# Designing a nanobody against a tail assembly chaperone

Target, tail assembly chaperone: MSSKSIEDRKAALFARTSTPVLLQSAATLEALSSPTADQRMVRAWTFDEIERRVGKITLDEEPEFERVYDETDSYLAALVALRPQLAK

Starting nanobody, numbered sequentially: QVQLQESGGGLVQAGGSLRLSCAASGSIVTIYTADWDRQAPGKQRELVATITRNGNTNYADSVKGRFTISRDNAKNTVYLQMNSLKPEDTAVYYCNAFVWSADDGLGYYWGQGTQVTVSS

Modelled complex:
Amino acid sequence: MSSKSIEDRKAALFARTSTPVLLQSAATLEALSSPTADQRMVRAWTFDEIERRVGKITLDEEPEFERVYDETDSYLAALVALRPQLAK
Amino acid sequence: QVQLQESGGGLVQAGGSLRLSCAASGSIVTIYTADWDRQAPGKQRELVATITRNGNTNYADSVKGRFTISRDNAKNTVYLQMNSLKPEDTAVYYCNAFVWSADDGLGYYWGQGTQVTVSS
Repeated sequence: MSSKSIEDRKAALFARTSTPVLLQSAATLEALSSPTADQRMVRAWTFDEIERRVGKITLDEEPEFERVYDETDSYLAALVALRPQLAK
Repeated sequence: QVQLQESGGGLVQAGGSLRLSCAASGSIVTIYTADWDRQAPGKQRELVATITRNGNTNYADSVKGRFTISRDNAKNTVYLQMNSLKPEDTAVYYCNAFVWSADDGLGYYWGQGTQVTVSS
């Protein structure tokens, strides 16, 4: 299966899901203490989709992402810090 | 392109030890949360240990006190020290991690696995 086909399937899966709902889902998945392999895959796809909507973390941005992650232990908190549109 | 490479698997007698390594390849990478999973023949894949970038760890009950996950962020490498090995620890061990790279941004990657076999 090609890389494009996989990305098309991810996009179709999330096509009707608003960004606030994706954030809610990502927060729930991030909070799981013992996620199954399937849950970790869905978590990864959800973070990929959010990043696709708001822009990938660039080289210039990575030090700030890392700093917020180190303070919060949370991908979402670090992502929101760099993408304030997610807080709306 | 980021790849996770496991090493350190092999055949060992019960009571022995092995150390697994998982190195992230690529130019300018940062490993965030990393996991070790295992899958024995005929069984479902299970989470063995997890470590955050800050060093917070969690373990499956079946390995607590025997296995230690650790990381060396300067080397972009995660380790699993396995002591007091039992035949029921026999499995393929997989490294998984959230990795940021300059080329691809943040992504979640799975390694190909390394076989651990514990004989009685």

All structures and binding effects here are predicted by a model, not measured in experiments.

## Trial 1

What happens with serine in place of the nanobody's Thr30, isoleucine in place of Thr33 and glutamate in place of Gly107?

The combination is predicted to be strongly deleterious, and no reliable complex emerges. In the baseline, the best design so far, CDR1's Thr30 and Thr33 hydrogen-bond to target Glu62 and Tyr69, respectively. Isoleucine lacks threonine's hydroxyl, but no single mutation can be blamed.

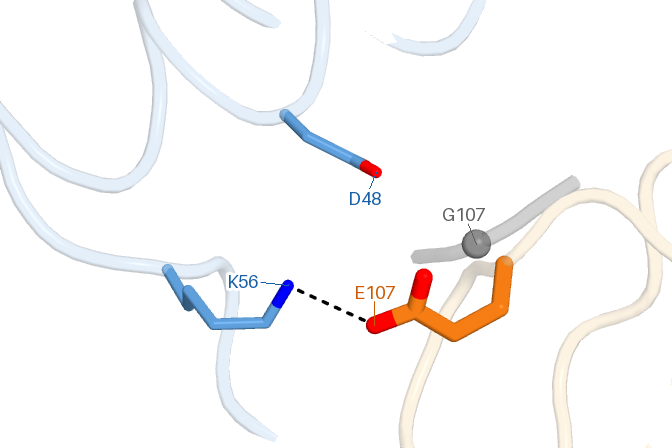
Glutamate in place of Gly107 near target Asp48 and Lys56, with old side chains gray, new ones orange and target residues blue. Each close-up shows one of several predicted models, with close polar atoms joined by dashes; the description keeps to bonds found in a majority of the models.

## Trial 2

How does the nanobody fare with isoleucine in place of Arg53 and tyrosine in place of Leu106?

It is far less likely to bind, by the model. In CDR3, Tyr106 trades a backbone hydrogen bond to target Glu51 for packing against Ile57, Phe65 and Tyr75. In CDR2, Ile53 rests against target Glu66 and Tyr69 but loses arginine's salt bridges to Glu66 and Asp70, plausibly the larger cost.

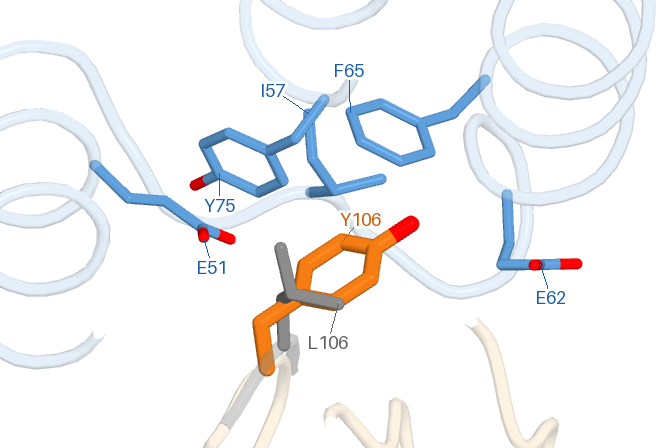
Tyrosine in place of Leu106, with target Glu51, Ile57, Phe65 and Tyr75.

## Trial 3

What about proline in place of Arg53, aspartate in place of Gly105 and valine in place of Gly107?

The predicted effect is severely deleterious, leaving the binding arrangement uncertain. Proline removes the charge at 53, while replacing the glycines, which make little target contact, may restrict CDR3's backbone.

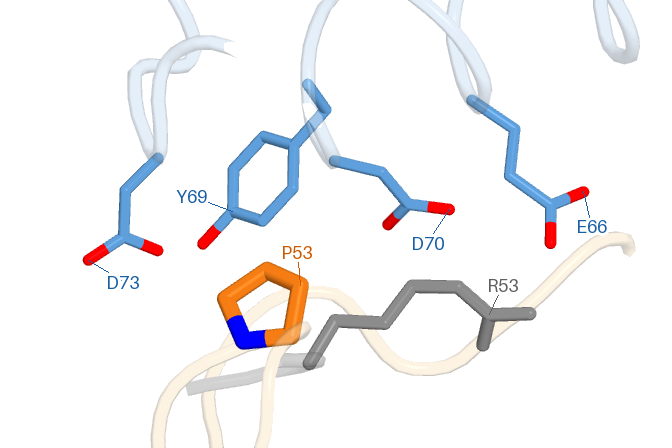
Proline in place of Arg53, overlaid on the baseline pose near target Glu66 and Asp70.

## Trial 4

What does phenylalanine in place of Arg53 do alone?

Binding becomes far less likely, by the model, which cannot place the nanobody reliably. A neutral ring cannot form salt bridges with target Glu66 and Asp70, suggesting that this acidic patch needs a positive partner.

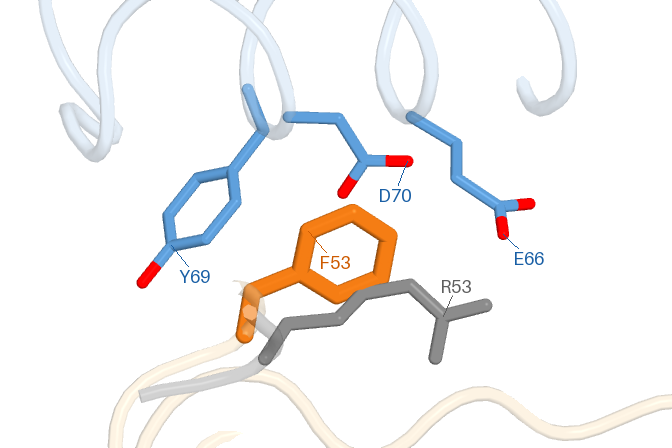
Phenylalanine in place of Arg53, overlaid on the baseline pose near target Glu66, Tyr69 and Asp70.

## Trial 5

What follows from glutamine in place of Asp35, tyrosine in place of Asn58 and lysine in place of Leu106?

Together they are predicted to be deleterious. CDR1's Gln35 hydrogen-bonds to target Arg40 where aspartate formed a salt bridge, and CDR2's Tyr58 only grazes target Ser33. Lys106 gains packing and a salt bridge to target Glu62, perhaps too little to compensate.

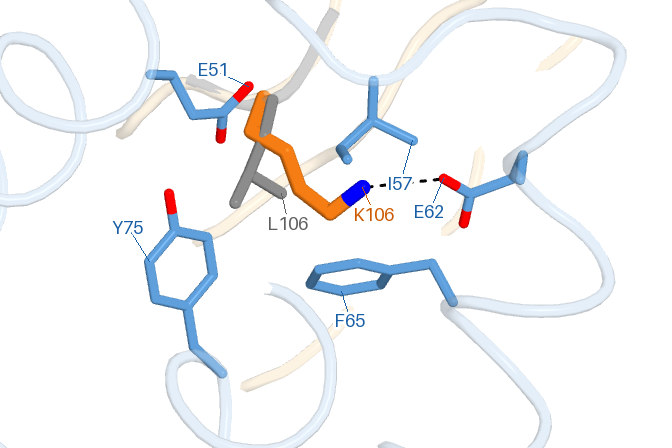
Lysine in place of Leu106, with target Glu51, Glu62, Phe65 and Tyr75.

## Trial 6

Does leucine in place of Asn58 matter?

The mutation is predicted to be neutral and is not kept. Either side chain merely brushes the target's loop at Ser33 and Ser34, so little seems at stake.

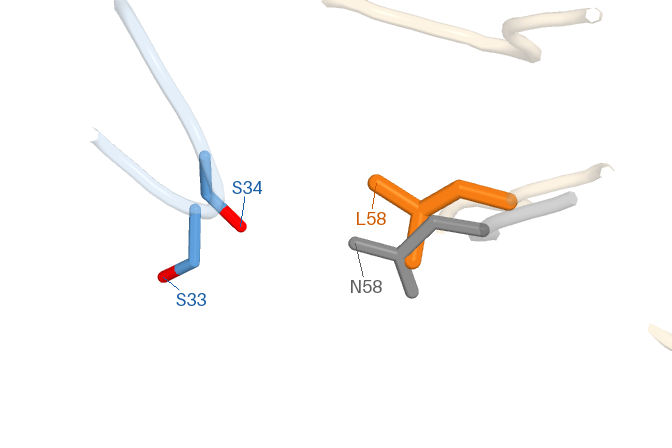
Leucine in place of Asn58, with target Ser33 and Ser34.

## Trial 7

What is the effect of phenylalanine in place of Leu106?

This design is more likely to bind, by the model, and becomes the baseline. Phe106 keeps the backbone hydrogen bond to target Glu51 and adds packing against Glu51, Ile57, Phe65 and Tyr75. Its ring probably fills this largely hydrophobic patch better than leucine does.

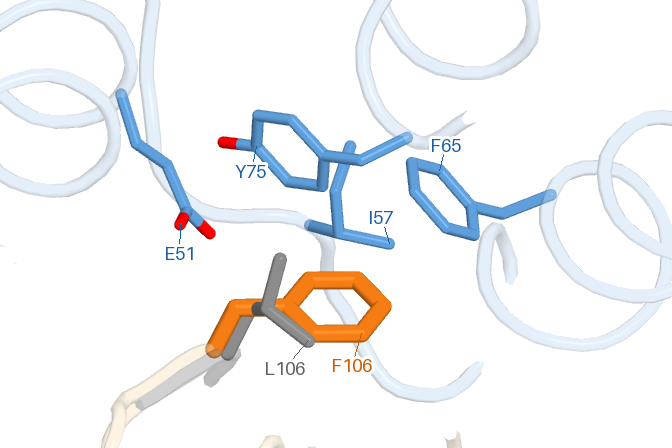
Phenylalanine in place of Leu106, with target Glu51, Ile57, Phe65 and Tyr75.

## Trial 8

How do threonine in place of Tyr32 and lysine in place of Phe106 perform?

The pair is predicted to be strongly deleterious. CDR1's Tyr32 hydrogen-bonds to target Glu62 and lies against Phe65, Glu66 and Tyr69, whereas the smaller threonine scarcely reaches Glu66. Lys106 retains much of the packing, but its backbone hydrogen bond moves from target Glu51 to Ile57, and the whole nanobody shifts.

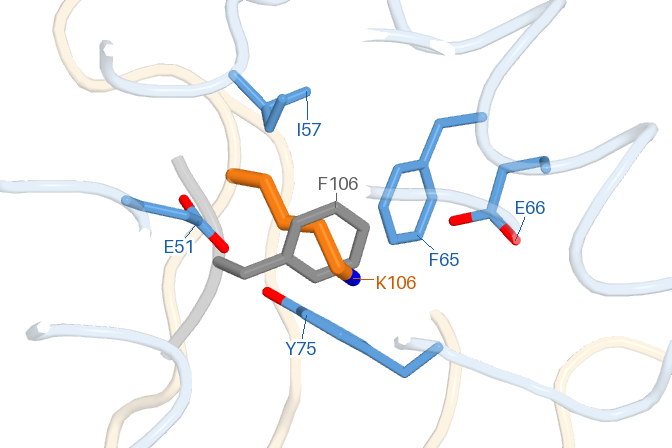
Lysine in place of Phe106, with target Glu51, Ile57, Phe65 and Tyr75.

## Trial 9

What comes of arginine in place of Tyr32 alone?

By the model, binding is much less likely, with no dependable pose. Although target Glu62 and Glu66 are acidic, positive charge apparently cannot substitute for tyrosine's ring and hydroxyl.

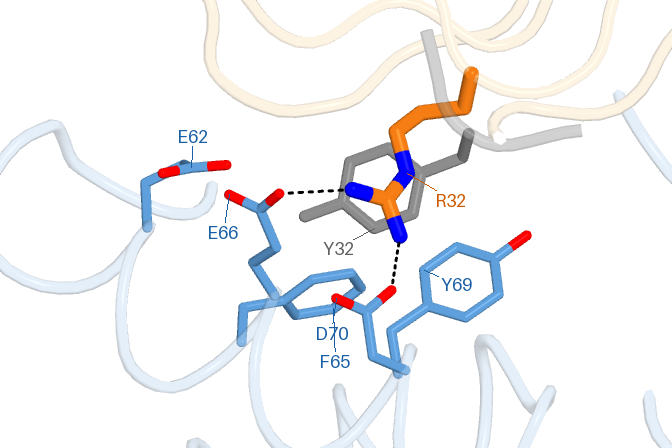
Arginine in place of Tyr32, with target Glu62, Phe65, Glu66 and Tyr69.

## Trial 10

What about proline in place of Tyr32, valine in place of Thr33 and lysine in place of Gly105?

A strongly deleterious effect is predicted, and the complex is uncertain. Proline and valine lack the hydroxyls that bond to target Glu62 and Tyr69, though the lysine may also contribute.

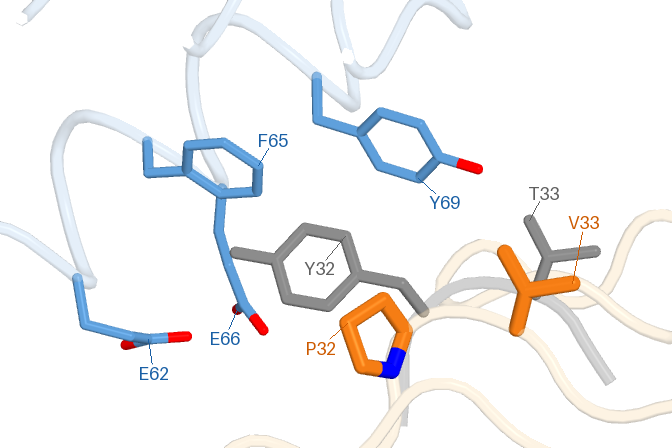
Proline in place of Tyr32 and valine in place of Thr33, near target Glu62 and Tyr69.

## Trial 11

What results from aspartate in place of Thr30, arginine in place of Tyr32 and tyrosine in place of Gly105?

This variant is far less likely to bind, by the model, and has no trustworthy pose. Arg32 alone had that effect in trial 9. Asp30 might additionally repel target Glu62 and Glu66.

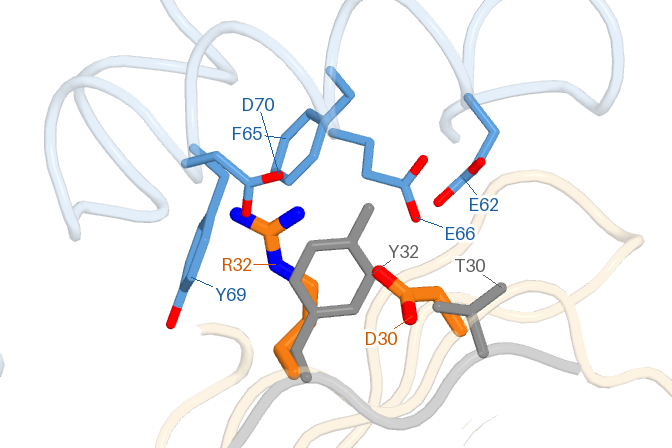
Arginine in place of Tyr32 and aspartate in place of Thr30, overlaid on the baseline pose near target Glu62 and Glu66.

## Trial 12

How do serine in place of Thr33 and leucine in place of Arg53 fare?

They are predicted to be highly deleterious, with no convincing complex. Serine retains a hydroxyl that could reach target Tyr69, so suspicion falls on leucine, uncharged beside target Glu66 and Asp70.

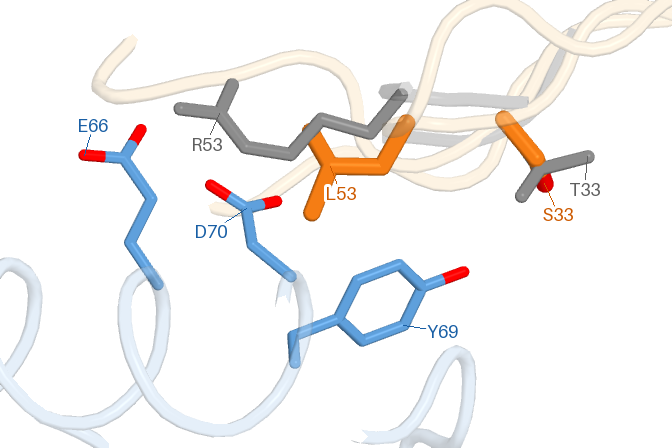
Leucine in place of Arg53 and serine in place of Thr33, overlaid on the baseline pose near target Glu66, Tyr69 and Asp70.

## Trial 13

What happens with valine in place of Tyr32, serine in place of Asn58 and histidine in place of Gly107?

Binding is less likely, by the model. His107 gains a hydrogen bond to target Asp48, and Ser58 makes no stable contact. Val32 keeps only the packing against target Tyr69, a loss that probably outweighs histidine's gain.

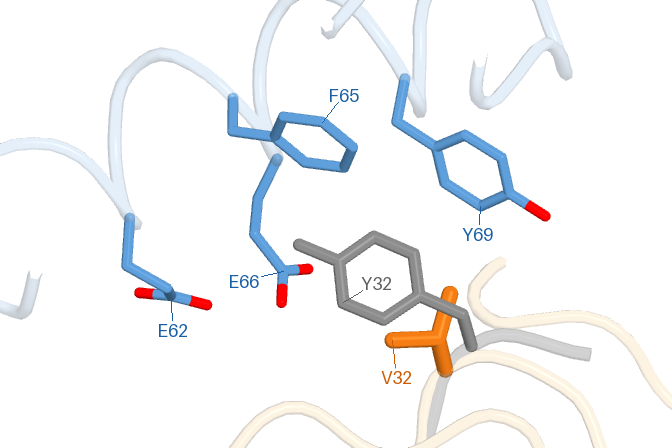
Valine in place of Tyr32, with target Glu62, Phe65, Glu66 and Tyr69.

## Trial 14

What do tryptophan in place of Phe98 and isoleucine in place of Tyr108 do?

These CDR3 mutations are predicted to be deleterious. Trp98 keeps the packing against target Phe47 and Tyr75 and adds Ala44, which Ile108 touches as tyrosine did. The contacts do not explain the decline.

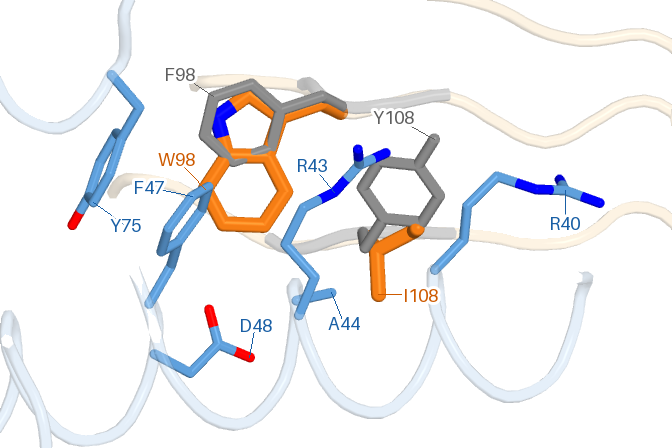
Tryptophan in place of Phe98 and isoleucine in place of Tyr108, near target Ala44, Phe47 and Tyr75.

## Trial 15

What about arginine in place of Phe98 and phenylalanine in place of Trp100?

The pair is predicted to be beneficial and enters the baseline. Arg98 still lies against target Phe47 and Tyr75, adding salt bridges to Asp48 and Glu51 and a hydrogen bond to Tyr75. Phe100 loses tryptophan's hydrogen bond to the target's Ile57 backbone but packs against Ile57, Thr58, Leu59 and Glu62. Charge pairing may drive the gain, though neither mutation is tested alone.

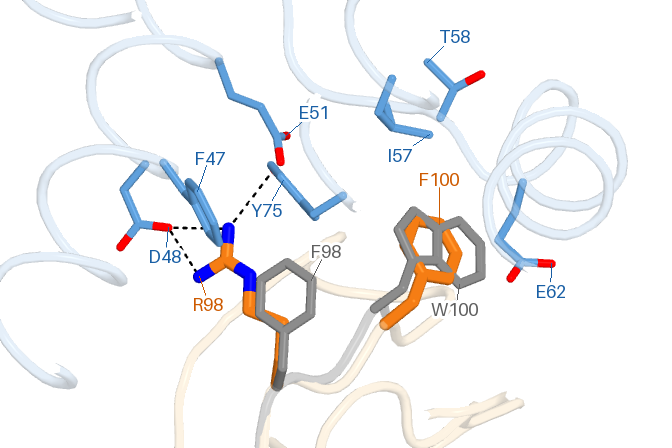
Arginine in place of Phe98 and phenylalanine in place of Trp100, near target Phe47, Asp48, Glu51 and Ile57.

## Trial 16

What follows from asparagine in place of Tyr32 and arginine in place of Asn54?

The nanobody is less likely to bind, by the model. CDR2's Arg54 exchanges packing on target Asp73 for packing and a hydrogen bond at Asp70's backbone. Asn32 hydrogen-bonds to target Glu66 and Tyr69 but loses Glu62 and Phe65, again suggesting that the ring matters.

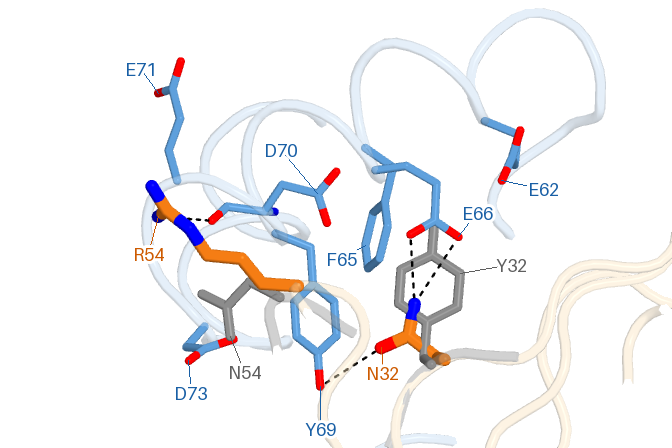
Asparagine in place of Tyr32 and arginine in place of Asn54, near target Glu62, Tyr69 and Asp70.

## Trial 17

Does asparagine in place of Thr52 change anything?

Its predicted effect is neutral, so the baseline stands. This CDR2 position loses some packing but keeps its hydrogen bond to target Asp73, which may be what counts.

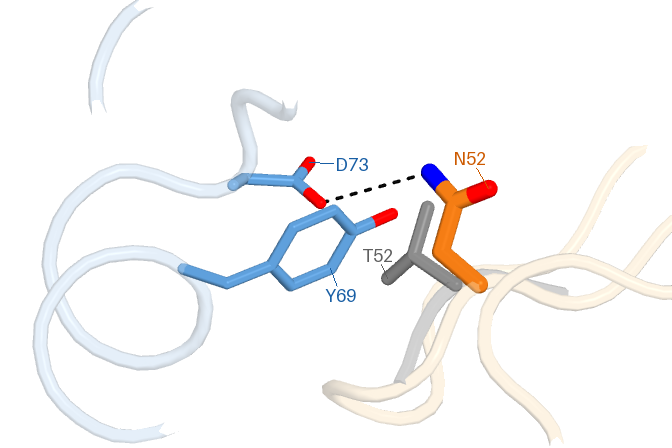
Asparagine in place of Thr52, with target Tyr69 and Asp73.

## Trial 18

What results from asparagine in place of Thr52, lysine in place of Arg53 and alanine in place of Val99?

This design is more likely to bind, by the model, and becomes the baseline. Lys53 preserves the salt bridges to target Glu66 and Asp70, and Asn52 the hydrogen bond to Asp73. Neither residue at CDR3 position 99 makes steady contact. The nanobody's Thr30, Asn54 and Asn58 gain hydrogen bonds to target Glu62, Asp73 and Ser34, respectively, while its Thr33 and Asn96 lose theirs. Asn52 alone was neutral, but the source of the gain remains unresolved.

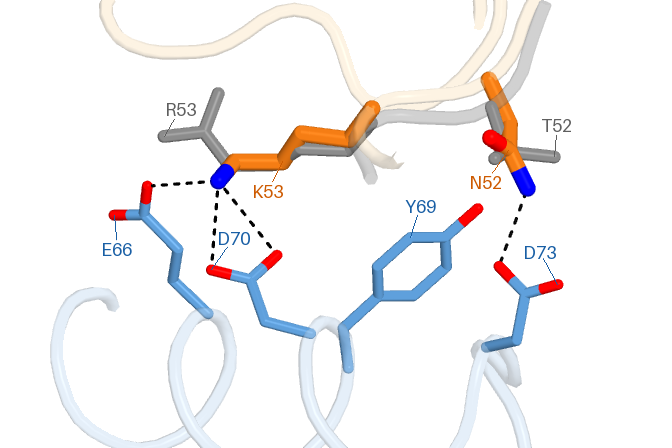
Lysine in place of Arg53 and asparagine in place of Thr52, near target Glu66, Asp70 and Asp73.

## What the target wants

The best design combines the mutations of trials 7, 15 and 18. It has a confidently modelled interface and is far more likely to bind than the start, by the model.

Final nanobody: QVQLQESGGGLVQAGGSLRLSCAASGSIVTIYTADWDRQAPGKQRELVATINKNGNTNYADSVKGRFTISRDNAKNTVYLQMNSLKPEDTAVYYCNARAFSADDGFGYYWGQGTQVTVSS

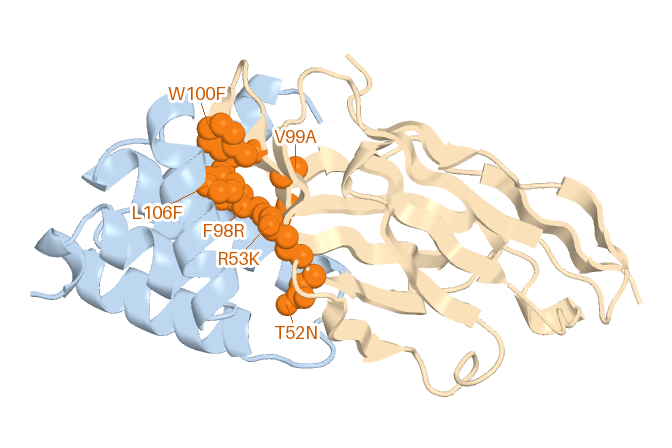
The final complex, with the target pale blue, the nanobody pale orange and mutated side chains as orange spheres.

The predictions favor tyrosine at nanobody position 32, spanning target Glu62 to Tyr69, and a positive side chain at 53, facing Glu66 and Asp70. In CDR3 they favor phenylalanine at 106, against target Ile57, Phe65 and Tyr75, and arginine at 98, near Asp48, together with phenylalanine at 100, against Leu59. The nanobody's Asp35 and Asp37 pair with target Arg40, and its CDR2 asparagines hydrogen-bond to Asp73.

The predictions argue against replacing Tyr32 or putting an uncharged residue at 53, even when the variant gains contacts elsewhere.